Substitutions in a nanobody designed against an SCP2 domain-containing protein

The target is an SCP2 domain-containing protein from Candidatus Lokiarchaeota: MAVKILSEEWVKEFGKAINNNPAYKEAAAWWTGDMLVHVEPSGPLDHDVKFFLGLHKGECTGTHIIKEGDNPECEFILAGPYDNFVKVAKGELDTIQGVMSGKLKLTGNMAKLMRATRAAQEIVNSLQNIDTEFL

The starting nanobody, numbered sequentially like the target, is: ELQLVESGGGLVQAGGSLTVSCAASGFTSDNYLEHWSRQAPGKERELVATILSSGIKYYADTVKGRFTISRDNAKNTLYLQMNSLKPEDTAMYYCARDKEDSDEPAYWGQGTQVTVSG

A model of the two together, with the target as the first chain:
Amino acid sequence: MAVKILSEEWVKEFGKAINNNPAYKEAAAWWTGDMLVHVEPSGPLDHDVKFFLGLHKGECTGTHIIKEGDNPECEFILAGPYDNFVKVAKGELDTIQGVMSGKLKLTGNMAKLMRATRAAQEIVNSLQNIDTEFL
Amino acid sequence: ELQLVESGGGLVQAGGSLTVSCAASGFTSDNYLEHWSRQAPGKERELVATILSSGIKYYADTVKGRFTISRDNAKNTLYLQMNSLKPEDTAMYYCARDKEDSDEPAYWGQGTQVTVSG
């Protein structure tokens, strides 16, 4: 059954998909750093959506939609328009290339993120295991 | 001993071209991304161009279309071809290697000065 992108259910499925990917566990075993993903309005999305992605040593420690009054501490913030995040999710835009070209905006240590090339790819590969309904 | 040595910097007129090189020695694996960064007086060091171990290349918007990163694996040498140079490209240029999928510290060269006069 398809799961609507950026829904409460979808972010939970995202965390499960990451934790069911042994290639991610291996590639990200060194990684510490939680991430706030800020999806900005574009195309069919008419409002901002933010979600938390807890990432620690090859595991996703939790996910949730961030609502008013919720201010999780995150080492990284990855922001950009919905249409560009859809391209990332579909494998049409590489995450690091998106940040370096300005199609996505990173707050945080870029040099650390650049070293996570395989881990970033495995997060996107994990998304392929979700039957996602795009807007 | 793992070393990165830059060369090829110098003084060049605006609109001109220059190639800087980075010779690597002592590295025995191929799972490094390689990059050029630059630091102008009074500014923070900025990433200029990256080449991943896979060969995929990335460029900062400020240099895209003017600079080309490349690698000669037989010579273990990284290059940055800089065309259409502007005075704002004046900086110390550093090459670096970061081991992919690791928290090991990066290896940095000593830098080579590029000065663009106009």

All structures and effects described here come from a structure prediction model, and real binding may differ.

The binder's CDR3 residue Asp101 forms a backbone-to-backbone hydrogen bond with target Arg115, and rests against target Arg118 while bonding to its backbone. Hypothetically, would p.Asp101Gln make binding worse or better?

Prediction: Neither, so the starting design remains the incumbent, the best so far. Gln101 loses only the hydrogen bond to Arg118, which suggests that this bond matters little here.

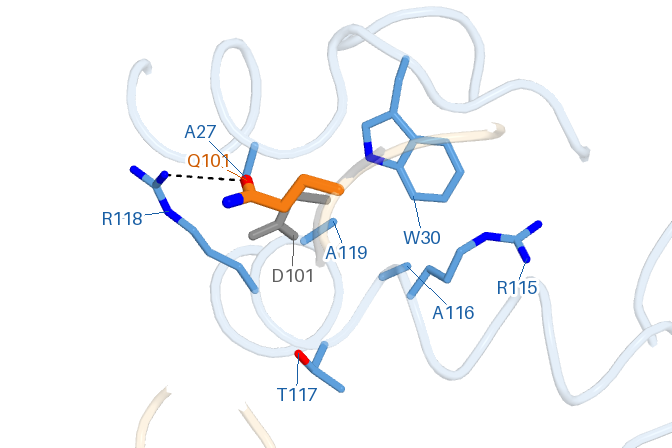
Substitution p.Asp101Gln is shown near target Trp30, Arg115 and Arg118, with the old side chain gray, the new one orange and target residues blue. Throughout, dashed lines are the polar contacts of just the one model drawn; the text goes by what most predictions agree on, which may be fewer bonds.

Binder Ser102 grazes target Trp30 and Arg115, and binder Asp103 lies against Trp30. Does p.Ser102Ala/p.Asp103Gly favour binding or disfavour it?

Prediction: Disfavours it. Ala102 makes a backbone hydrogen bond to Arg115, but Gly103 only brushes Trp30 and Arg115. Lost packing against the tryptophan may be responsible, although the two substitutions cannot be separated.

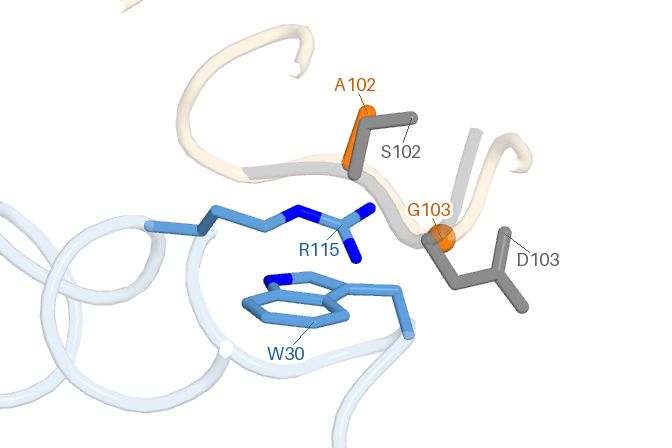
Substitutions p.Ser102Ala/p.Asp103Gly appear with target Trp30 and Arg115.

In the binder's CDR2, Tyr58 sits against target Asp94 and Met100, while in CDR3 Asp103 meets target Trp30. Would the p.Tyr58Val/p.Asp103Asn mutant outcompete the incumbent?

Prediction: Plausibly not; they look evenly matched. Val58 contacts target Gln97 and Met100, Asn103 stays against Trp30, and binder Leu52 gains target Ile96. Neither the ring at 58 nor the charge at 103 seems essential, though opposing effects could cancel.

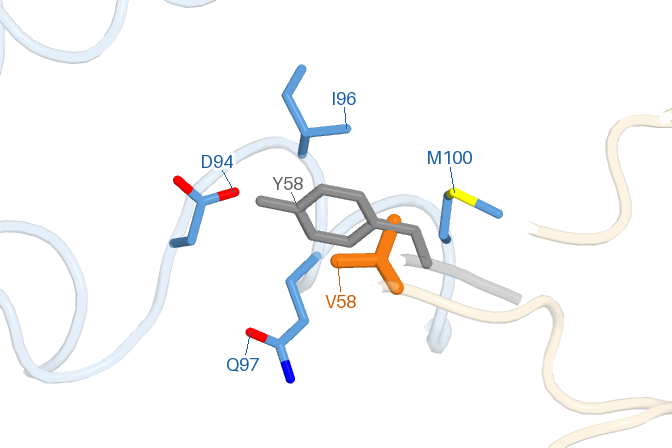
Substitution p.Tyr58Val appears with target Asp94, Ile96, Gln97 and Met100.

Binder Ser102 has only faint contact with target Trp30 and Arg115. Would p.Ser102Tyr, in principle, make this a worse binder or a better one?

Prediction: Far worse. The model can no longer place the nanobody on the target with confidence, so there are no new contacts to interpret. This stretch of CDR3 may lack room for an aromatic ring.

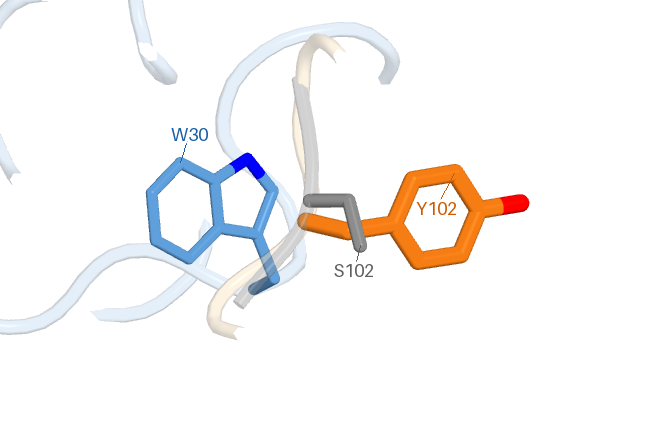
Substitution p.Ser102Tyr is drawn beside target Trp30.

Binder Tyr58 spans Asp94, in a target loop, and Met100, in a target helix. Does p.Tyr58Met favour binding or disfavour it?

Prediction: Favours it, and this mutant becomes the incumbent. Met58 leaves Asp94 and settles against target Ile96, Gln97 and Met100. A flexible, nonpolar side chain probably follows this largely hydrophobic helical surface better than a rigid ring does.

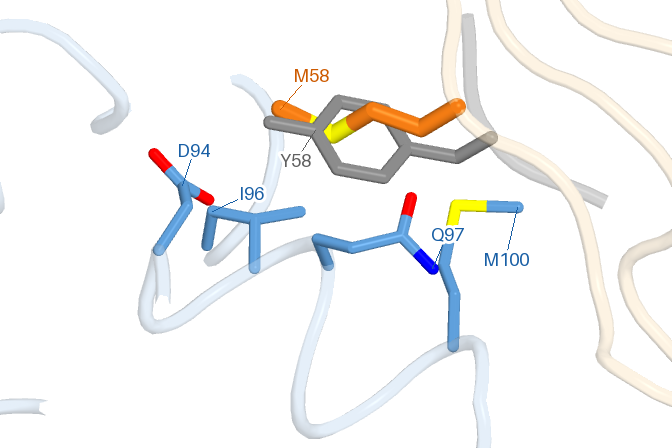
Substitution p.Tyr58Met appears with target Asp94, Ile96, Gln97 and Met100.

Binder Met58 now lies along target Ile96, Gln97 and Met100. Would the p.Met58Gln mutant outcompete the incumbent for the target?

Prediction: No, plausibly it would lose. Gln58 keeps Ile96 and Met100 and adds a hydrogen bond to target Asp94, but gives up Gln97. Glutamine is about as long as methionine, so the likely cost is polarity: the new bond may not repay placing an amide against hydrophobic side chains.

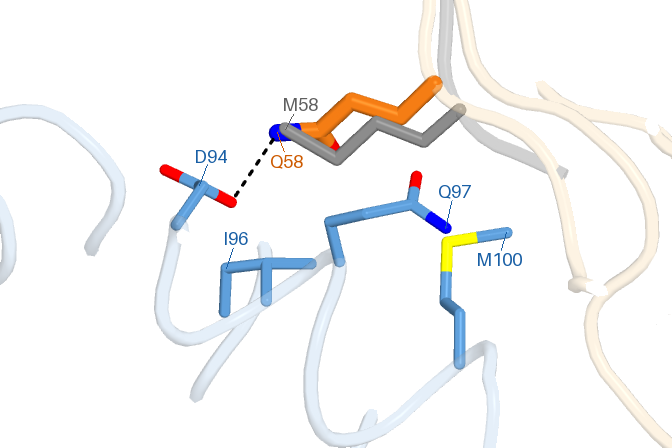
Substitution p.Met58Gln appears with target Asp94, Ile96, Gln97 and Met100.

In the incumbent, Asp101 has its backbone bond to target Arg115 and a salt bridge with target Arg118. Hypothetically, would p.Asp101Gly make binding worse or better?

Prediction: Worse. Gly101 preserves the backbone bond but has no side chain to pair with Arg118. The lost salt bridge, or a floppier loop, could account for the decline.

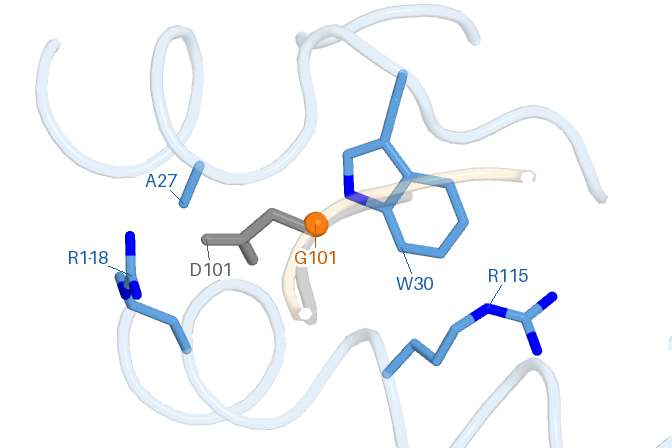
Substitution p.Asp101Gly is drawn with target Ala27, Trp30, Arg115 and Arg118.

Binder Thr50, in CDR2, touches target Met100 and Met114, and binder Asp101 engages target Arg115 and Arg118. Does p.Thr50Met/p.Asp101Gly favour binding or disfavour it?

Prediction: Neither, it seems, and the incumbent stays. Met50 keeps both methionines and also reaches target Ile96, while Gly101 again forfeits the salt bridge. Since the glycine alone is unfavourable, the added hydrophobic packing appears to offset its cost.

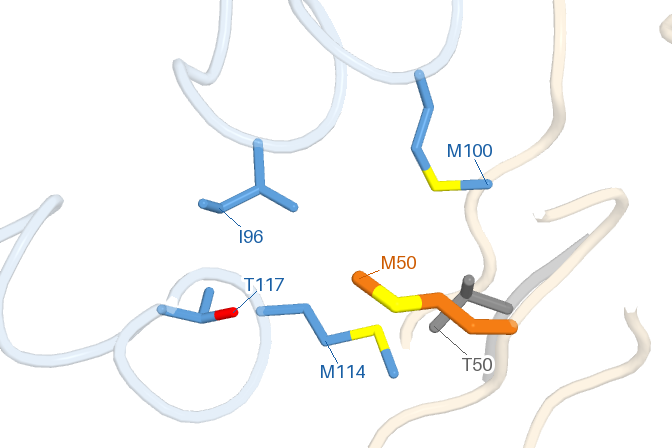
Substitution p.Thr50Met is drawn with target Ile96, Met100, Met114 and Thr117.

The binder's CDR3 residue Ala106 has no consistent contact with the target, whereas its Asp101 holds target Arg115 and Arg118. Would the p.Asp101Gly/p.Ala106Thr mutant outcompete the incumbent?

Prediction: Yes, plausibly it would, and both substitutions join Met58 in the new incumbent. Gly101 keeps just the backbone bond, and Thr106 skims target Ala111 and Arg115. Comparison with p.Asp101Gly alone points to the threonine as the source of the gain, but such light contacts do not explain it. Its branched side chain might steady the loop.

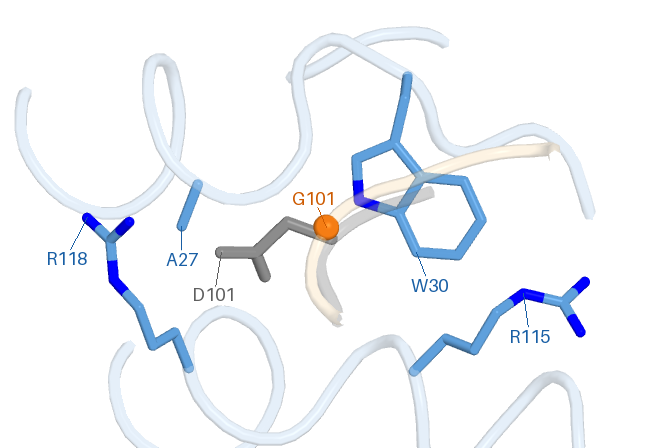
Substitution p.Asp101Gly from this pair appears with target Ala27, Trp30, Arg115 and Arg118.

In this incumbent, Met58 rests on target Ile96 and Gln97, and Ser102 makes a backbone hydrogen bond to target Arg115. Would p.Met58Leu/p.Ser102Leu be expected to make binding worse or better?

Prediction: Much worse. No reliable arrangement of the complex emerges. Either leucine could be responsible, although the resemblance to p.Ser102Tyr suggests that bulk at binder position 102 is poorly tolerated.

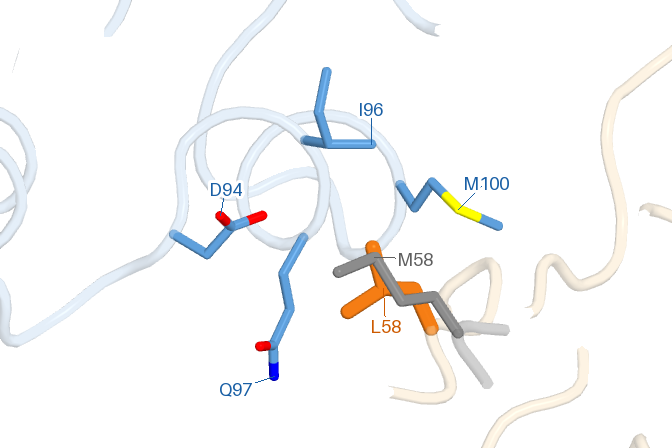
Substitution p.Met58Leu appears with target Asp94, Ile96, Gln97 and Met100.

Binder Lys99, in CDR3, only just reaches target Arg115. Does the charge reversal p.Lys99Glu favour binding or disfavour it?

Prediction: Disfavours it. An acid near an arginine might look attractive, but Glu99 remains in marginal contact and forms no salt bridge with it. The contacts leave the result unexplained; repulsion within an already acidic CDR3 is one possibility.

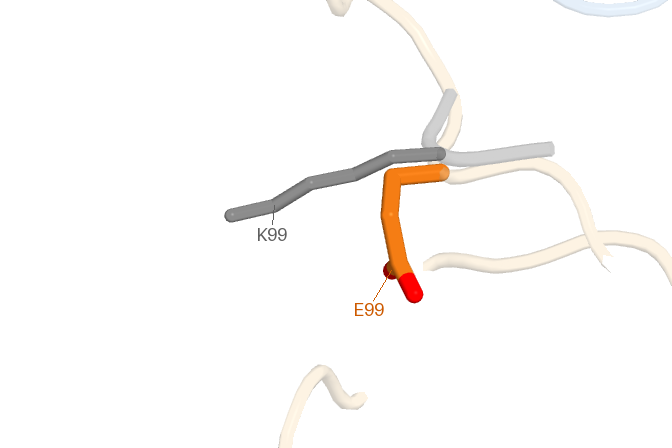
Substitution p.Lys99Glu is shown with no target residue close enough to draw.

In the binder's CDR1, Leu33 presses against target Met114. Would the p.Leu33Tyr mutant beat the incumbent in a contest for the target?

Prediction: No, plausibly it would lose by a wide margin. Tyr33 touches target Met114, Arg115 and Thr117, and both it and binder Glu100 hydrogen-bond to Thr117. However, binder His35 loses its contact with Met114. The larger ring probably disturbs the fit around that methionine, at a cost the new contacts cannot cover.

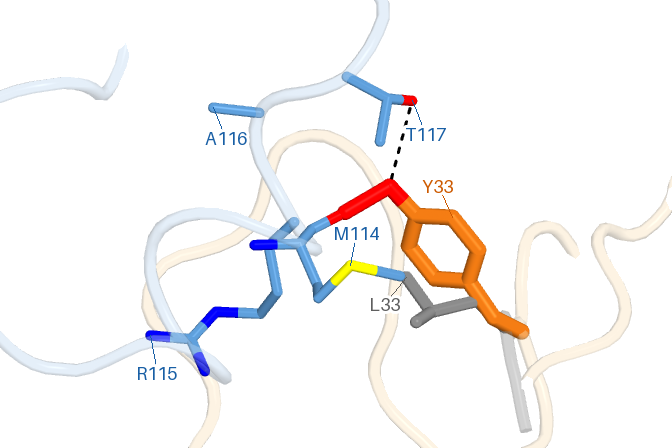
Substitution p.Leu33Tyr is drawn with target Met114, Arg115, Ala116 and Thr117.

Binder Thr50 still sits against target Met100 and Met114. Hypothetically, would p.Thr50Met make the present incumbent worse at binding or better?

Prediction: Better, and Met50 is carried forward. It again adds target Ile96 to the two methionines. This time the substitution stands alone, supporting the inference that a long, nonpolar side chain fills this hydrophobic patch more fully than short, polar threonine.

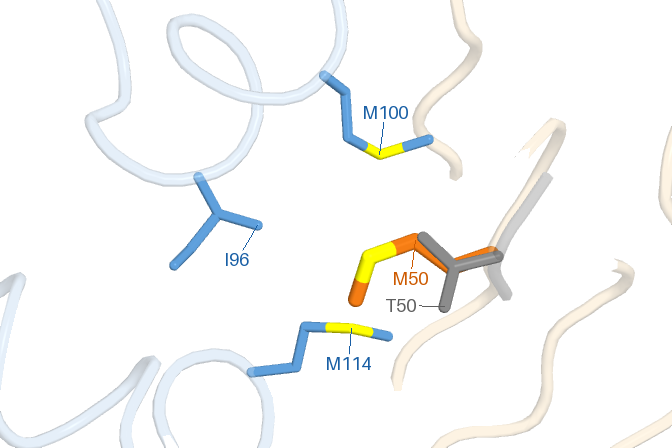
Substitution p.Thr50Met appears with target Ile96, Met100 and Met114.

Binder Leu33 remains in contact with target Met114. Does p.Leu33Phe, which brings a ring without tyrosine's hydroxyl, favour binding or disfavour it?

Prediction: Strongly disfavours it. Phe33 contacts target Met114 and Arg115, and binder Glu100 gains a hydrogen bond to the backbone of target Arg118. Meanwhile, binder Asp103 comes away from target Trp30, and binder Glu104 loses its backbone bond to Arg115. Both aromatic residues fare badly, so ring bulk is a likelier cause than the hydroxyl.

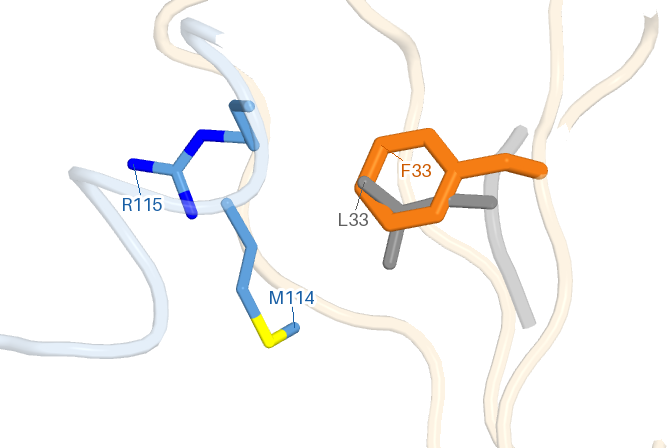
Substitution p.Leu33Phe is drawn beside target Met114 and Arg115.

Binder Gly101 pairs its backbone with that of target Arg115, and binder Asp103 leans on target Trp30. Would the p.Gly101Phe/p.Asp103Thr mutant outcompete the incumbent?

Prediction: No, it would plausibly lose heavily. The model finds no convincing way to dock the two proteins. Phenylalanine may crowd the loop, or threonine may alter its shape, but neither substitution is tested alone.

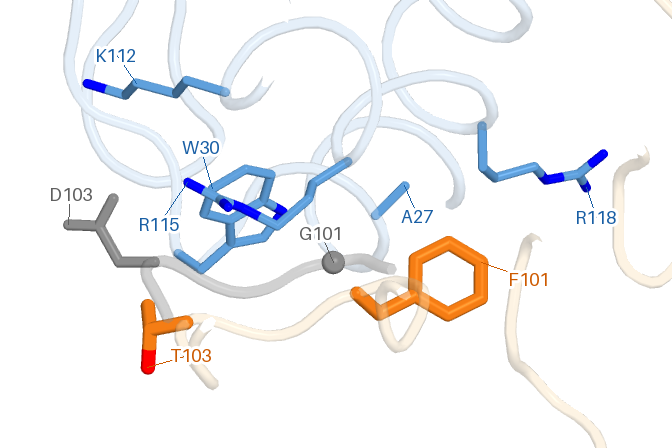
Substitutions p.Gly101Phe/p.Asp103Thr appear with target Trp30, Lys112, Arg115 and Arg118.

Binder Asp103 lies against Trp30, an aromatic residue in a target loop. In principle, would p.Asp103Tyr make binding worse or better?

Prediction: Far worse. Tyr103 makes only glancing contact with target Trp30 and Arg115. Binder Ser102 also loses its backbone bond to Arg115, and binder framework residue Leu47 parts from target Met110. The ring seems too large for the site and may shift the wider interface.

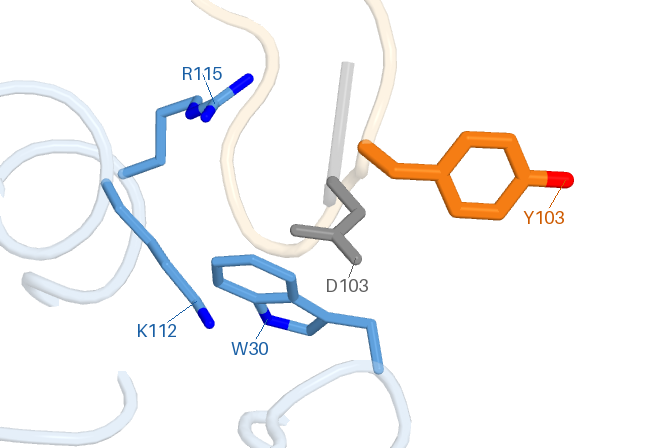
Substitution p.Asp103Tyr is drawn with target Trp30, Lys112 and Arg115.

Binder Glu104, in CDR3, makes a backbone hydrogen bond to target Arg115. Does p.Glu104Asp favour binding or disfavour it?

Prediction: Disfavours it. Asp104 loses the bond and scarcely reaches Arg115. The charge is unchanged, so the shorter side chain probably acts by changing the local conformation of the loop.

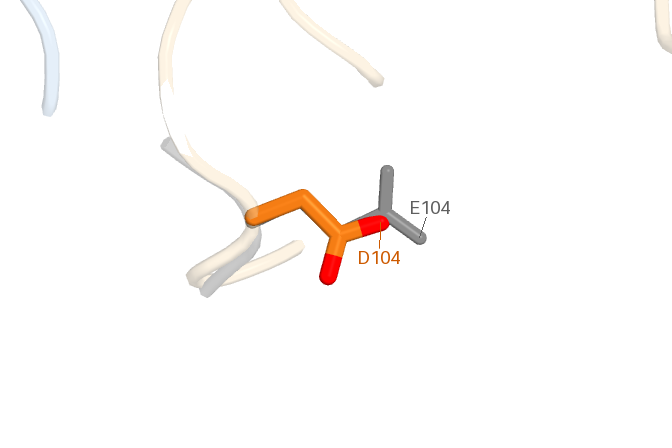
Substitution p.Glu104Asp is shown with no target residue near enough to include.

The best design overall carries p.Thr50Met/p.Tyr58Met/p.Asp101Gly/p.Ala106Thr. It has a confidently modelled interface and is predicted to bind far better than the starting nanobody. Its sequence is: ELQLVESGGGLVQAGGSLTVSCAASGFTSDNYLEHWSRQAPGKERELVAMILSSGIKMYADTVKGRFTISRDNAKNTLYLQMNSLKPEDTAMYYCARDKEGSDEPTYWGQGTQVTVSG

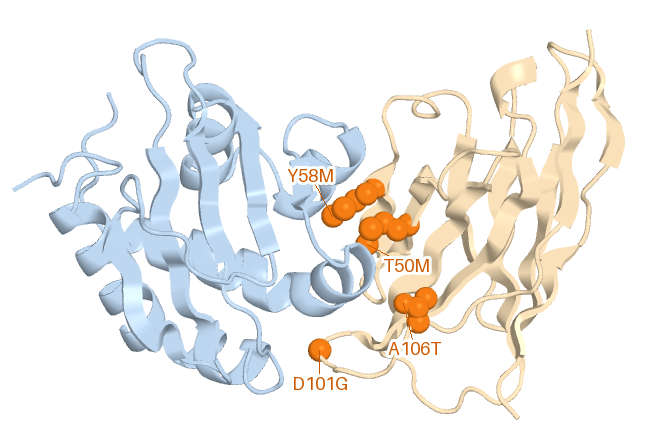
The whole final complex is shown with the target pale blue, the binder pale orange and the side chains that differ from the start as orange spheres.

The predictions favour a binder that covers the target's helical patch of Ile96, Met100 and Met114 with flexible, nonpolar side chains. Methionine is the best residue tried at binder positions 50 and 58, and polar glutamine at 58 does less well. Binder Leu33, His35 and Leu47 also gather around target Met114, and position 33 prefers leucine to either aromatic replacement. In the final model, binder Tyr59 adds a backbone bond to target Gln97 and binder Asp61 touches target Ser101, though neither is varied.

They also favour a CDR3 shaped to hold target Arg115, through a salt bridge from binder Asp98 and backbone hydrogen bonds at binder positions 101, 102 and 104. That means keeping a small serine at 102, glutamate at 104, and aspartate or perhaps asparagine at 103 against target Trp30. Threonine at binder position 106 appears helpful alongside Gly101, although that glycine is unfavourable by itself. The changes to avoid in the binder are aromatic rings at 33, 102 and 103, possibly one at 101, and glutamate in place of Lys99. Extra contacts bring no predicted gain in these mutants when they displace the existing fit around target Met114 and Arg115.